Student: Our target is the molybdopterin synthase sulfur carrier subunit from the Bacteroidota/Chlorobiota group, and the design is a 66-residue minibinder.

Target sequence: MATILYFGWARECAGTDTDELWFDEPLSQQDFWAELLRLRPGLLPCQQASRIAVNQRYLAKSEAIEPHSEIAIIPPVAGG

Starting design: QEEEEEENDEAIKKAYAEVIELAEELAKKTGYSPEFVRAIIAIIREDPRYIEYFKRILERELEEAQ

Structure prediction before any mutation:
């Protein structure tokens, strides 16, 4: 189970502060966003704009997201 | 309780200043995107519960830049 933390205007898009996702193997960031958008369709504007941090470290765009991670969705200022 | 309010306010001011200092150092060394630095500052100003969380993120970025 991975914990998702939303920040900034991503909270408004998701309608909540946190979520949980269940996956067994590392997900590409593209696959992670696909799963997140199934759960929270309002996050669509965040997908292209946001950086992802895992366990308090920003991920490079090529890095996969490990299961059982704490994942932060960090959009830029101009989400308004 | 009075001690909780005063302690919390002082801790927030100190941690906020540390985040600003880390963000400035990171921008100087790496050309780190100012949009994401401003995003972090705006986030912690709006929700101080996560100041230490974002301080840790910036510290790790700076360590990797060195």

How does the binder sit?

Tutor: All structures and binding effects here are predicted by computation, not measured. The binder's second and third helices lie across the target's strands and loops. Binder I43, Y50, Y53 and F54 gather around target F7, while binder Y32, I40, I57 and E61 meet target Y58. Binder D47 forms a salt bridge with target R11, and binder Y32 and Y53 hydrogen-bond to target R51 and E70, respectively.

Student: In the first round, does D47W reduce binding to the target?

Tutor: Yes, it reduces predicted binding, so the starting design remains our baseline. Tryptophan cannot replace this loop aspartate's salt bridge to target R11, and the variant has no reliable placement. Either the lost charge or the added bulk could be responsible.

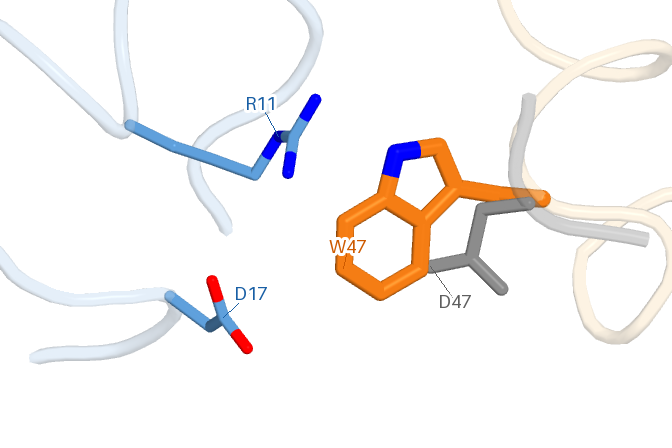
D47W is shown near target R11 and D17, with the old side chain gray, the new one orange and target residues blue. In every panel, a dashed line is a polar contact in that particular model; the description keeps to bonds found in a majority of the models.

Student: Is the binder worse than the baseline after Y32R, E35L, F54Y and R56E?

Tutor: Yes, it is predicted to bind far worse, and we keep the baseline. Its position becomes uncertain. Arginine at binder 32 may repel target R51, the tyrosine's former partner, while F54Y adds a hydroxyl where the ring met hydrophobic target F7 and I74. No single change can take the blame.

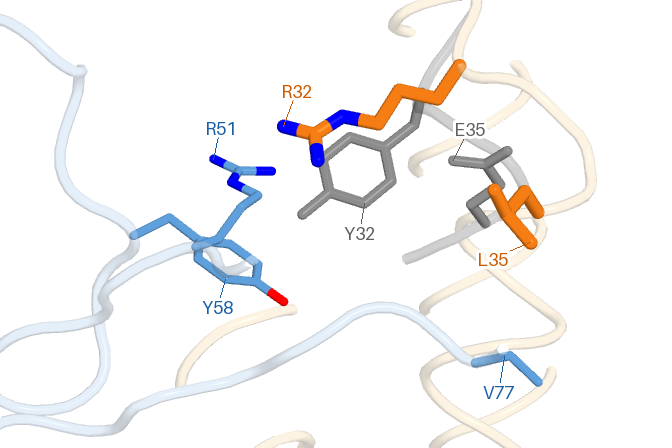
Y32R and E35L are overlaid on the earlier pose beside target R51, Y58 and V77.

Student: Would E4Y and R60N strengthen the binder's grip?

Tutor: Yes, predicted binding strengthens, and both enter the baseline. In helix 3, binder R60 hydrogen-bonds to the backbone of target N55; the shorter asparagine bonds to the backbone of target Q56 instead and still touches R57. Removing a positive charge beside that arginine may help. Binder position 4 makes no lasting contact, though it could contribute indirectly.

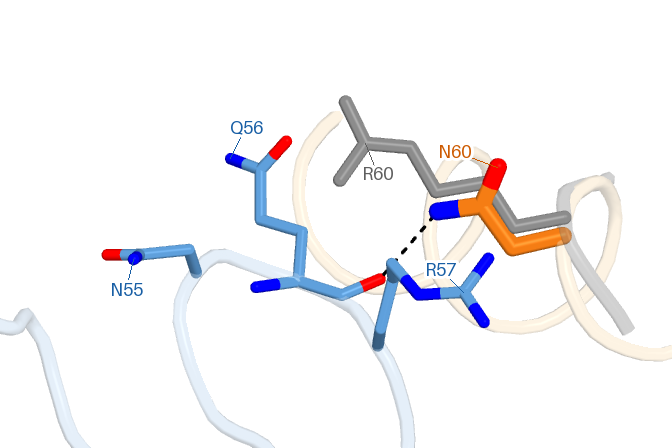
R60N is shown with target N55, Q56 and R57.

Student: Do E3K and G31E cost us anything in binding?

Tutor: No cost; modelled binding holds, and the baseline stays. Neither binder position 3 in helix 1 nor 31 in a loop steadily touches the target, before or after.

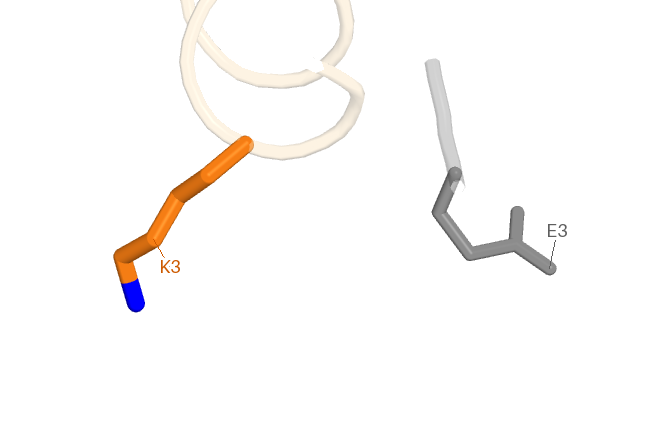
E3K is shown with the old binder overlaid on the new pose and no target residue close enough to draw.

Student: Does E35D reduce binding?

Tutor: No, predicted binding holds, and we keep E35. This helix 2 glutamate rests against target P76, whereas the shorter aspartate only grazes target V77. That proline contact seems to be worth little here.

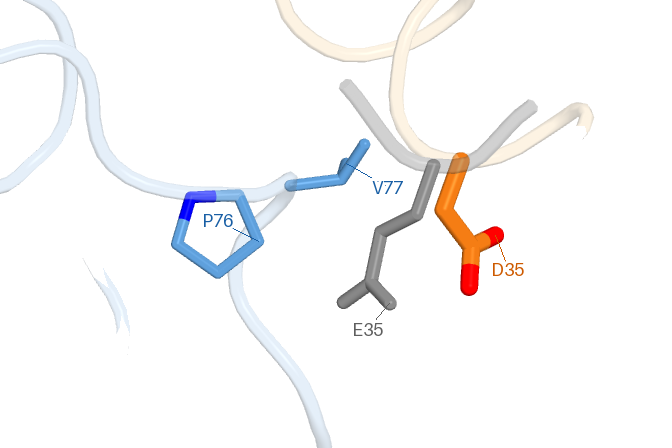
E35D is shown beside target P76 and V77.

Student: Is the binder worse after Y32L, F36E, A42Q and E61Y?

Tutor: No, it is predicted to bind better, and all four carry forward. Binder F36 in helix 2 leans on target R51; glutamate keeps that contact and adds a salt bridge. Binder L32 gives up the tyrosine's hydrogen bond to R51 and lies against target Y58, as does binder Y61. Binder position 42 still just brushes target V77. The charge pair is a plausible explanation, but this round does not isolate it.

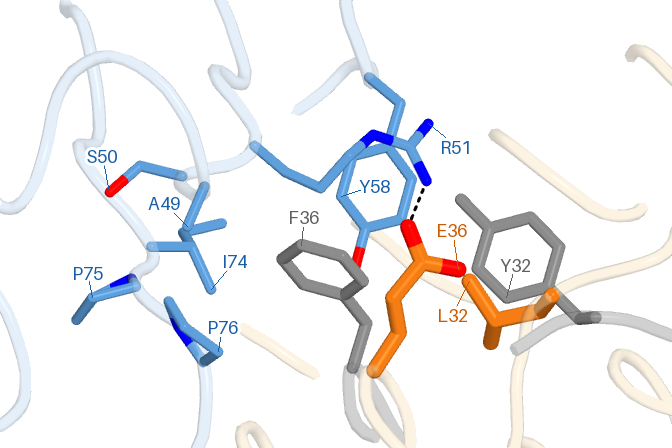
F36E and Y32L are shown among target A49, S50, R51, Y58, I74, P75 and P76.

Student: Would D47S and Y53N strengthen the grip?

Tutor: No, the modelled grip weakens greatly, so neither is kept. Binder S47 touches target F7 and bonds to the G8 backbone, but loses the R11 salt bridge. In helix 3, binder N53 keeps the hydrogen bond to target E70 but lacks the tyrosine's packing against F7 and Q56. The binder also shifts, separating its E36 from target R51. The new contacts apparently cannot make up for these losses.

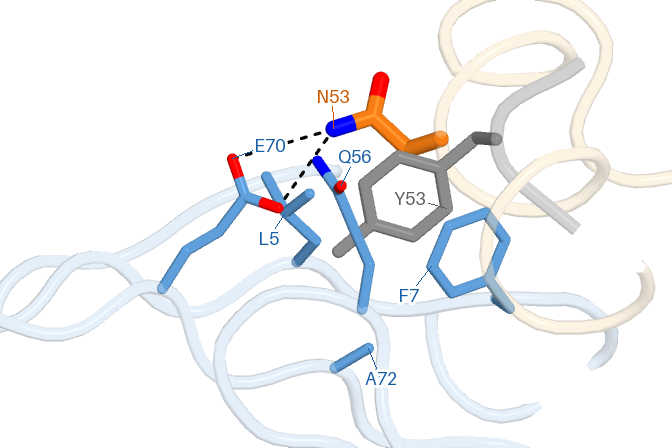
Y53N is shown with target L5, F7, Q56, E70 and A72.

Student: Do E46L, R49Q, Y50F and E64D cost us anything?

Tutor: Yes, much predicted binding is lost, and the baseline stands. There, binder Y50 rests on target F7 and binder E64 pairs with target R57. Aspartate might be too short for that bridge, but with several changes and no trustworthy pose, the cause remains open.

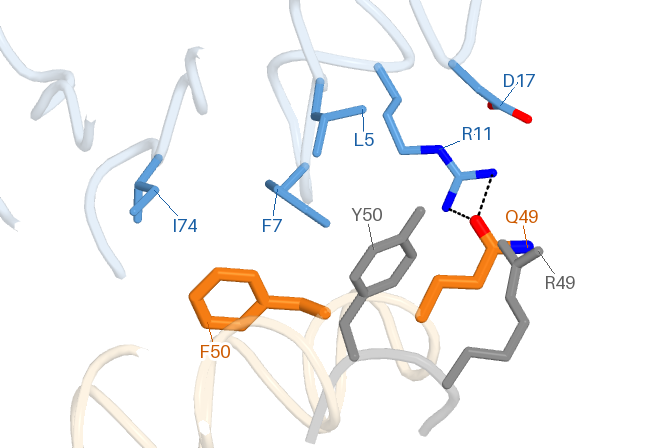
Y50F and R49Q are shown with target L5, F7, R11, D17 and I74.

Student: Does A39G reduce binding?

Tutor: No, it increases predicted binding and joins the baseline. The helix 2 alanine presses on target P76, while glycine only skims P75 through V77. Binder E35 gains packing and a backbone-to-backbone hydrogen bond with target V77, and the backbone of binder G31 bonds to target R51. Glycine usually destabilizes helices, but removing the methyl may let this one settle closer.

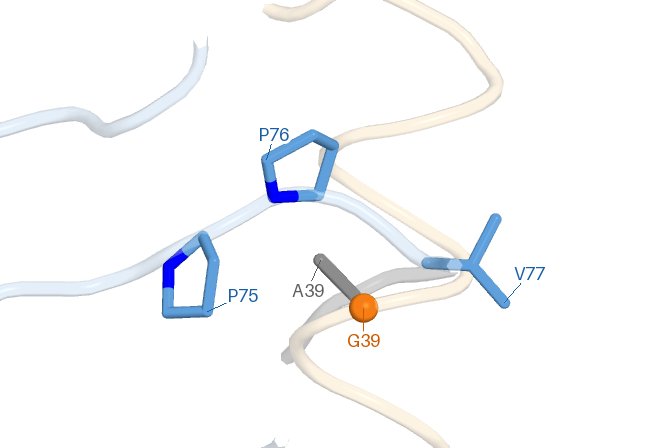
A39G is shown beside target P75, P76 and V77.

Student: Is the binder worse after Y53H, R56L, Y61K and E64Y?

Tutor: Yes, it is computed to bind far worse, with no dependable pose, so we drop them. All lie in helix 3. They replace binder Y53's broad contact around target F7, binder Y61's hydrogen bond to target R51 and packing on Y58, and binder E64's bridge to target R57. Any of these could matter.

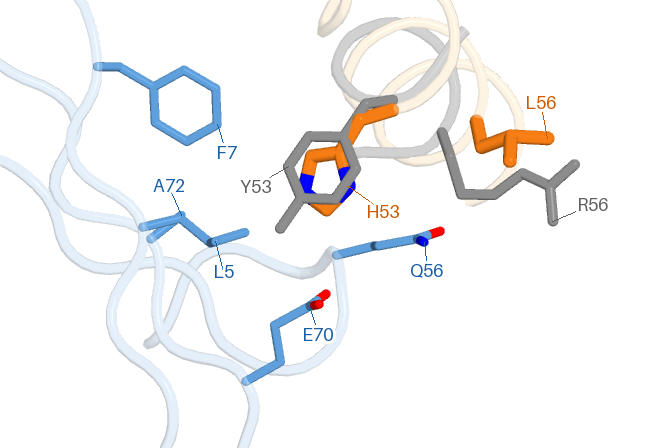
Y53H and R56L are shown with target L5, F7, Q56, E70 and A72.

Student: Would Y50F and E64F strengthen the grip?

Tutor: No, the predicted grip is much weaker, and the baseline stays. Binder F50 still meets target F7 and adds I74, but binder F64 loses the salt bridge to target R57. The backbone hydrogen bonds from binder G31 and E35 disappear too. The lost bridge is a reasonable suspect, although the missing tyrosine hydroxyl cannot be cleared.

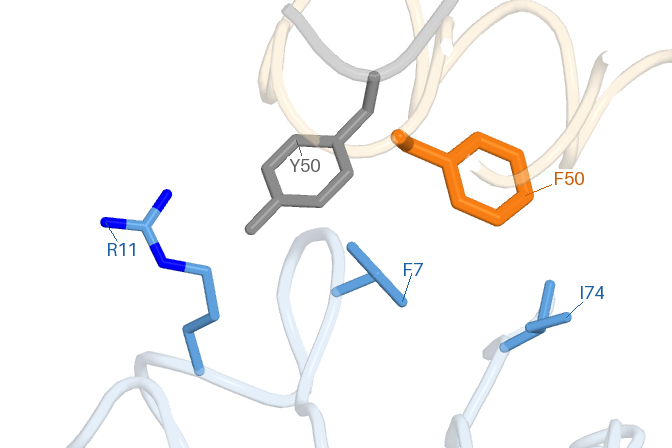
Y50F is shown with target F7, R11 and I74.

Student: Do F54M and Y61F cost us anything?

Tutor: Yes, predicted binding is lost, so neither stays. Binder M54 still touches target F7 and I74, but with a flexible chain in place of a ring. Binder F61 lies against target R51 and Y58 without the tyrosine's hydrogen bond to R51. Either difference could explain the decline.

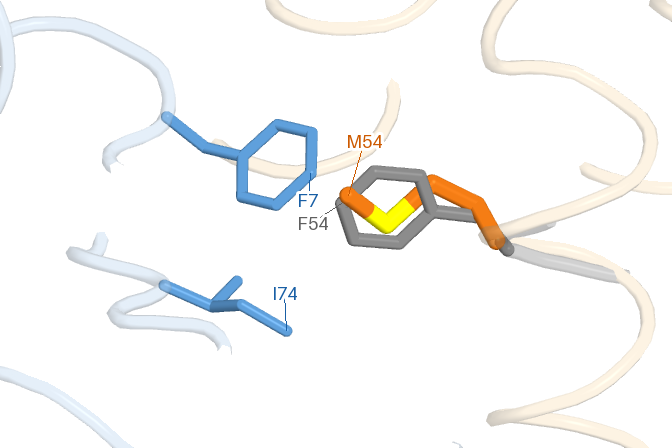
F54M is shown against target F7 and I74.

Student: Do E35R, E36I, N60F and E64D reduce binding?

Tutor: Yes, they sharply reduce modelled binding, and we discard them. No convincing pose emerges. Isoleucine cannot keep binder E36's bridge to target R51, and phenylalanine lacks the amide of binder N60, which bonds to the target's Q56 backbone. Losing negative charge may also suit this arginine-bearing surface poorly.

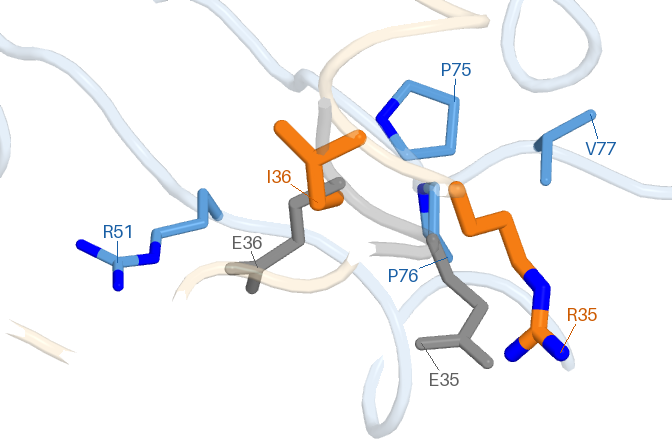
E36I and E35R are overlaid on the earlier pose near target R51, P75, P76 and V77.

Student: Is the binder worse after R56N and A65V?

Tutor: No, it is predicted to bind better, and this becomes the baseline. In helix 3, binder R56 merely rests against target Q56, whereas asparagine hydrogen-bonds to it. Two amides can pair well, which may explain the gain. Binder position 65 has no steady target contact either way, but its share is not separated out.

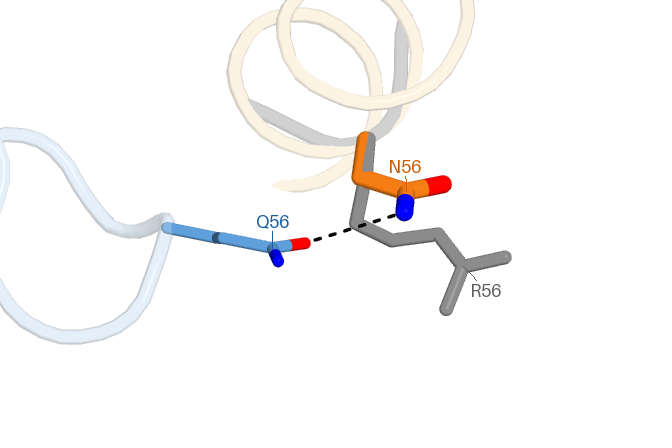
R56N is shown beside target Q56.

Student: Would E18K strengthen the grip?

Tutor: No, computed binding stays roughly where it was, and we keep E18. Neither side chain at this helix 1 position engages the target, which probably explains why reversing the charge matters so little.

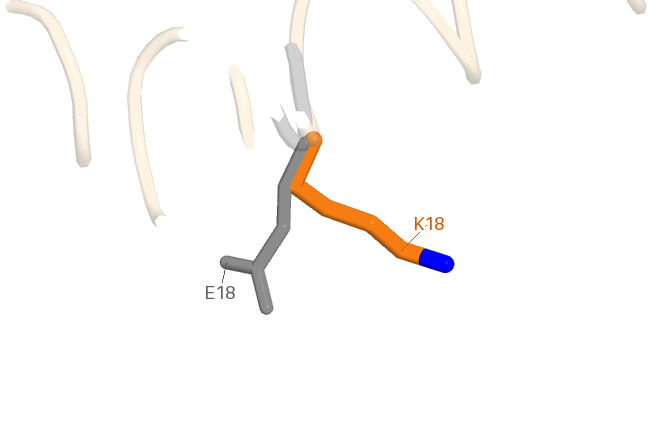
E18K is shown with no target residue close enough to draw.

Student: Do E35V and R38W cost us anything?

Tutor: No cost; predicted binding holds, and the baseline is unchanged. Both helix 2 positions still touch target V77, and binder V35 adds target P76. Its hydrogen bond to V77 runs between backbones, so it can survive a different side chain.

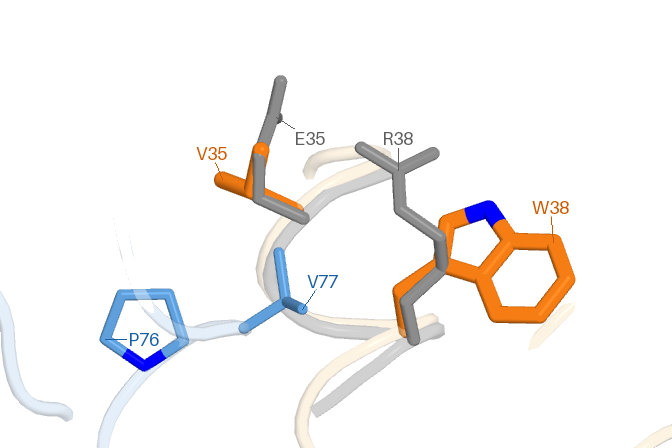
E35V and R38W are shown with target P76 and V77.

Student: Do E36D, Y53Q, I57A and Y61H reduce binding?

Tutor: Yes, predicted binding falls steeply, the placement is uncertain, and none is kept. Each change shrinks an interface side chain. Binder I57, for example, fits against target A53, Q56 and Y58, where alanine would probably leave a gap. Glutamine also removes the binder's Y53 ring from target F7, though we cannot apportion the loss.

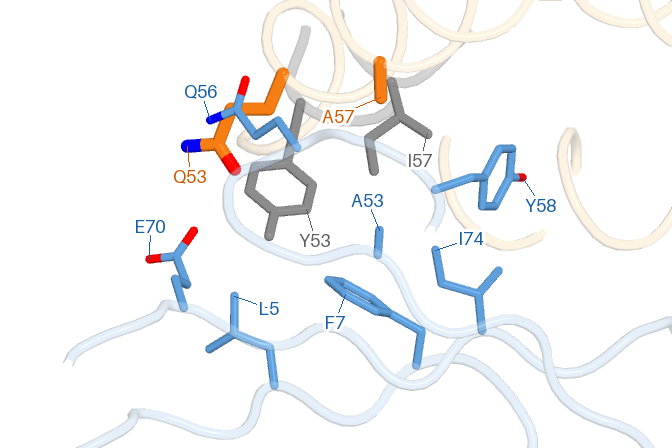
Y53Q and I57A are overlaid on the earlier pose with target L5, F7, A53, Q56, Y58, E70 and I74.

Student: Is the binder worse after N56Q?

Tutor: No, it is expected to bind about the same, and N56 stays. The longer amide touches target Q56 without the hydrogen bond. That bond therefore looks dispensable, and the earlier gain may owe more to removing the arginine or to A65V.

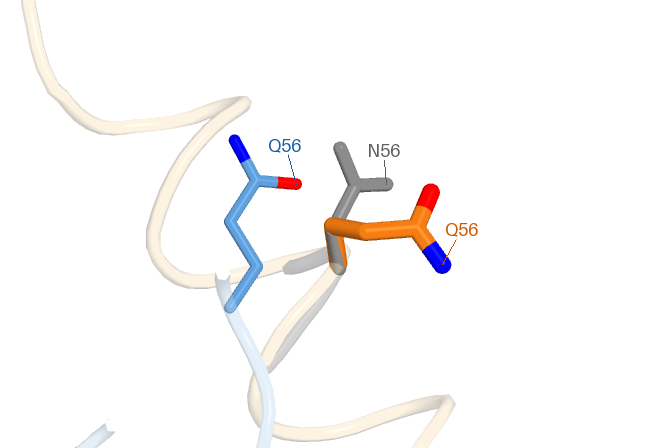
The binder's N56Q is shown beside target Q56.

Student: Would E35D and Y50E strengthen the grip?

Tutor: No, they weaken the predicted grip, and we keep the baseline. Binder D35 retains its contacts with target V77. In the loop, binder E50 still touches target F7 and even gains a salt bridge to R11. Since E35D alone is neutral on an earlier baseline, Y50E is the likelier cause: a charge pair may not repay the loss of a ring beside F7.

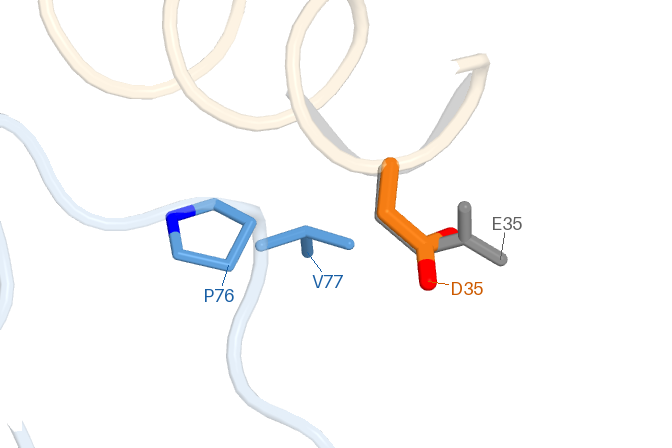
E35D is shown with target P76 and V77.

Student: Which design comes out best overall?

Tutor: The one carrying E4Y, Y32L, F36E, A39G, A42Q, R56N, R60N, E61Y and A65V. It is predicted to bind far better than the start, with a confidently modelled interface.

Final design: QEEYEEENDEAIKKAYAEVIELAEELAKKTGLSPEEVRGIIQIIREDPRYIEYFKNILENYLEEVQ

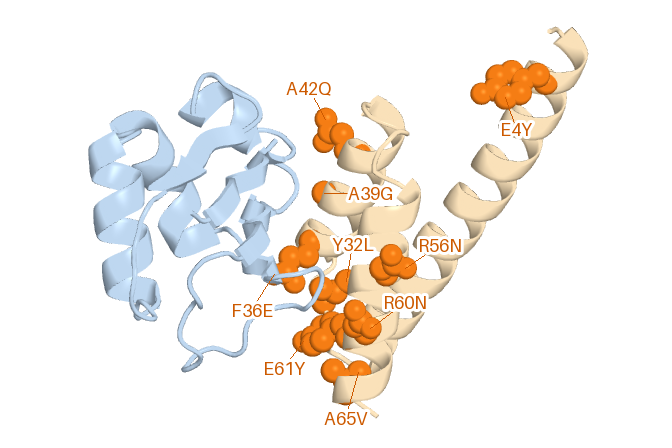
The final complex is shown with the target pale blue, the binder pale orange and side chains that differ from the start as orange spheres.

Student: What does this target want from a binder?

Tutor: The predictions favor a hydrophobic center with acidic partners around it. Binder I43 and aromatic Y50, Y53 and F54 surround target F7, with Y53 also bonding to target E70. Binder L32, I57 and Y61 cover target Y58, and Y61 also bonds to target R51. At the edges, binder E36, D47 and E64 pair with target R51, R11 and R57, respectively.

They also favor glycine at binder 39, beside the target's proline loop, and neutral amides at binder 56 and 60, while binder 3, 18, 31, 35 and 38 tolerate some variation. They argue against removing the salt-bridging acids, shrinking the aromatic side chains, or placing positive charge near target R51. Of these preferences, only D47 and G39 show an advantage in single changes; the others are inferred from grouped changes and contacts.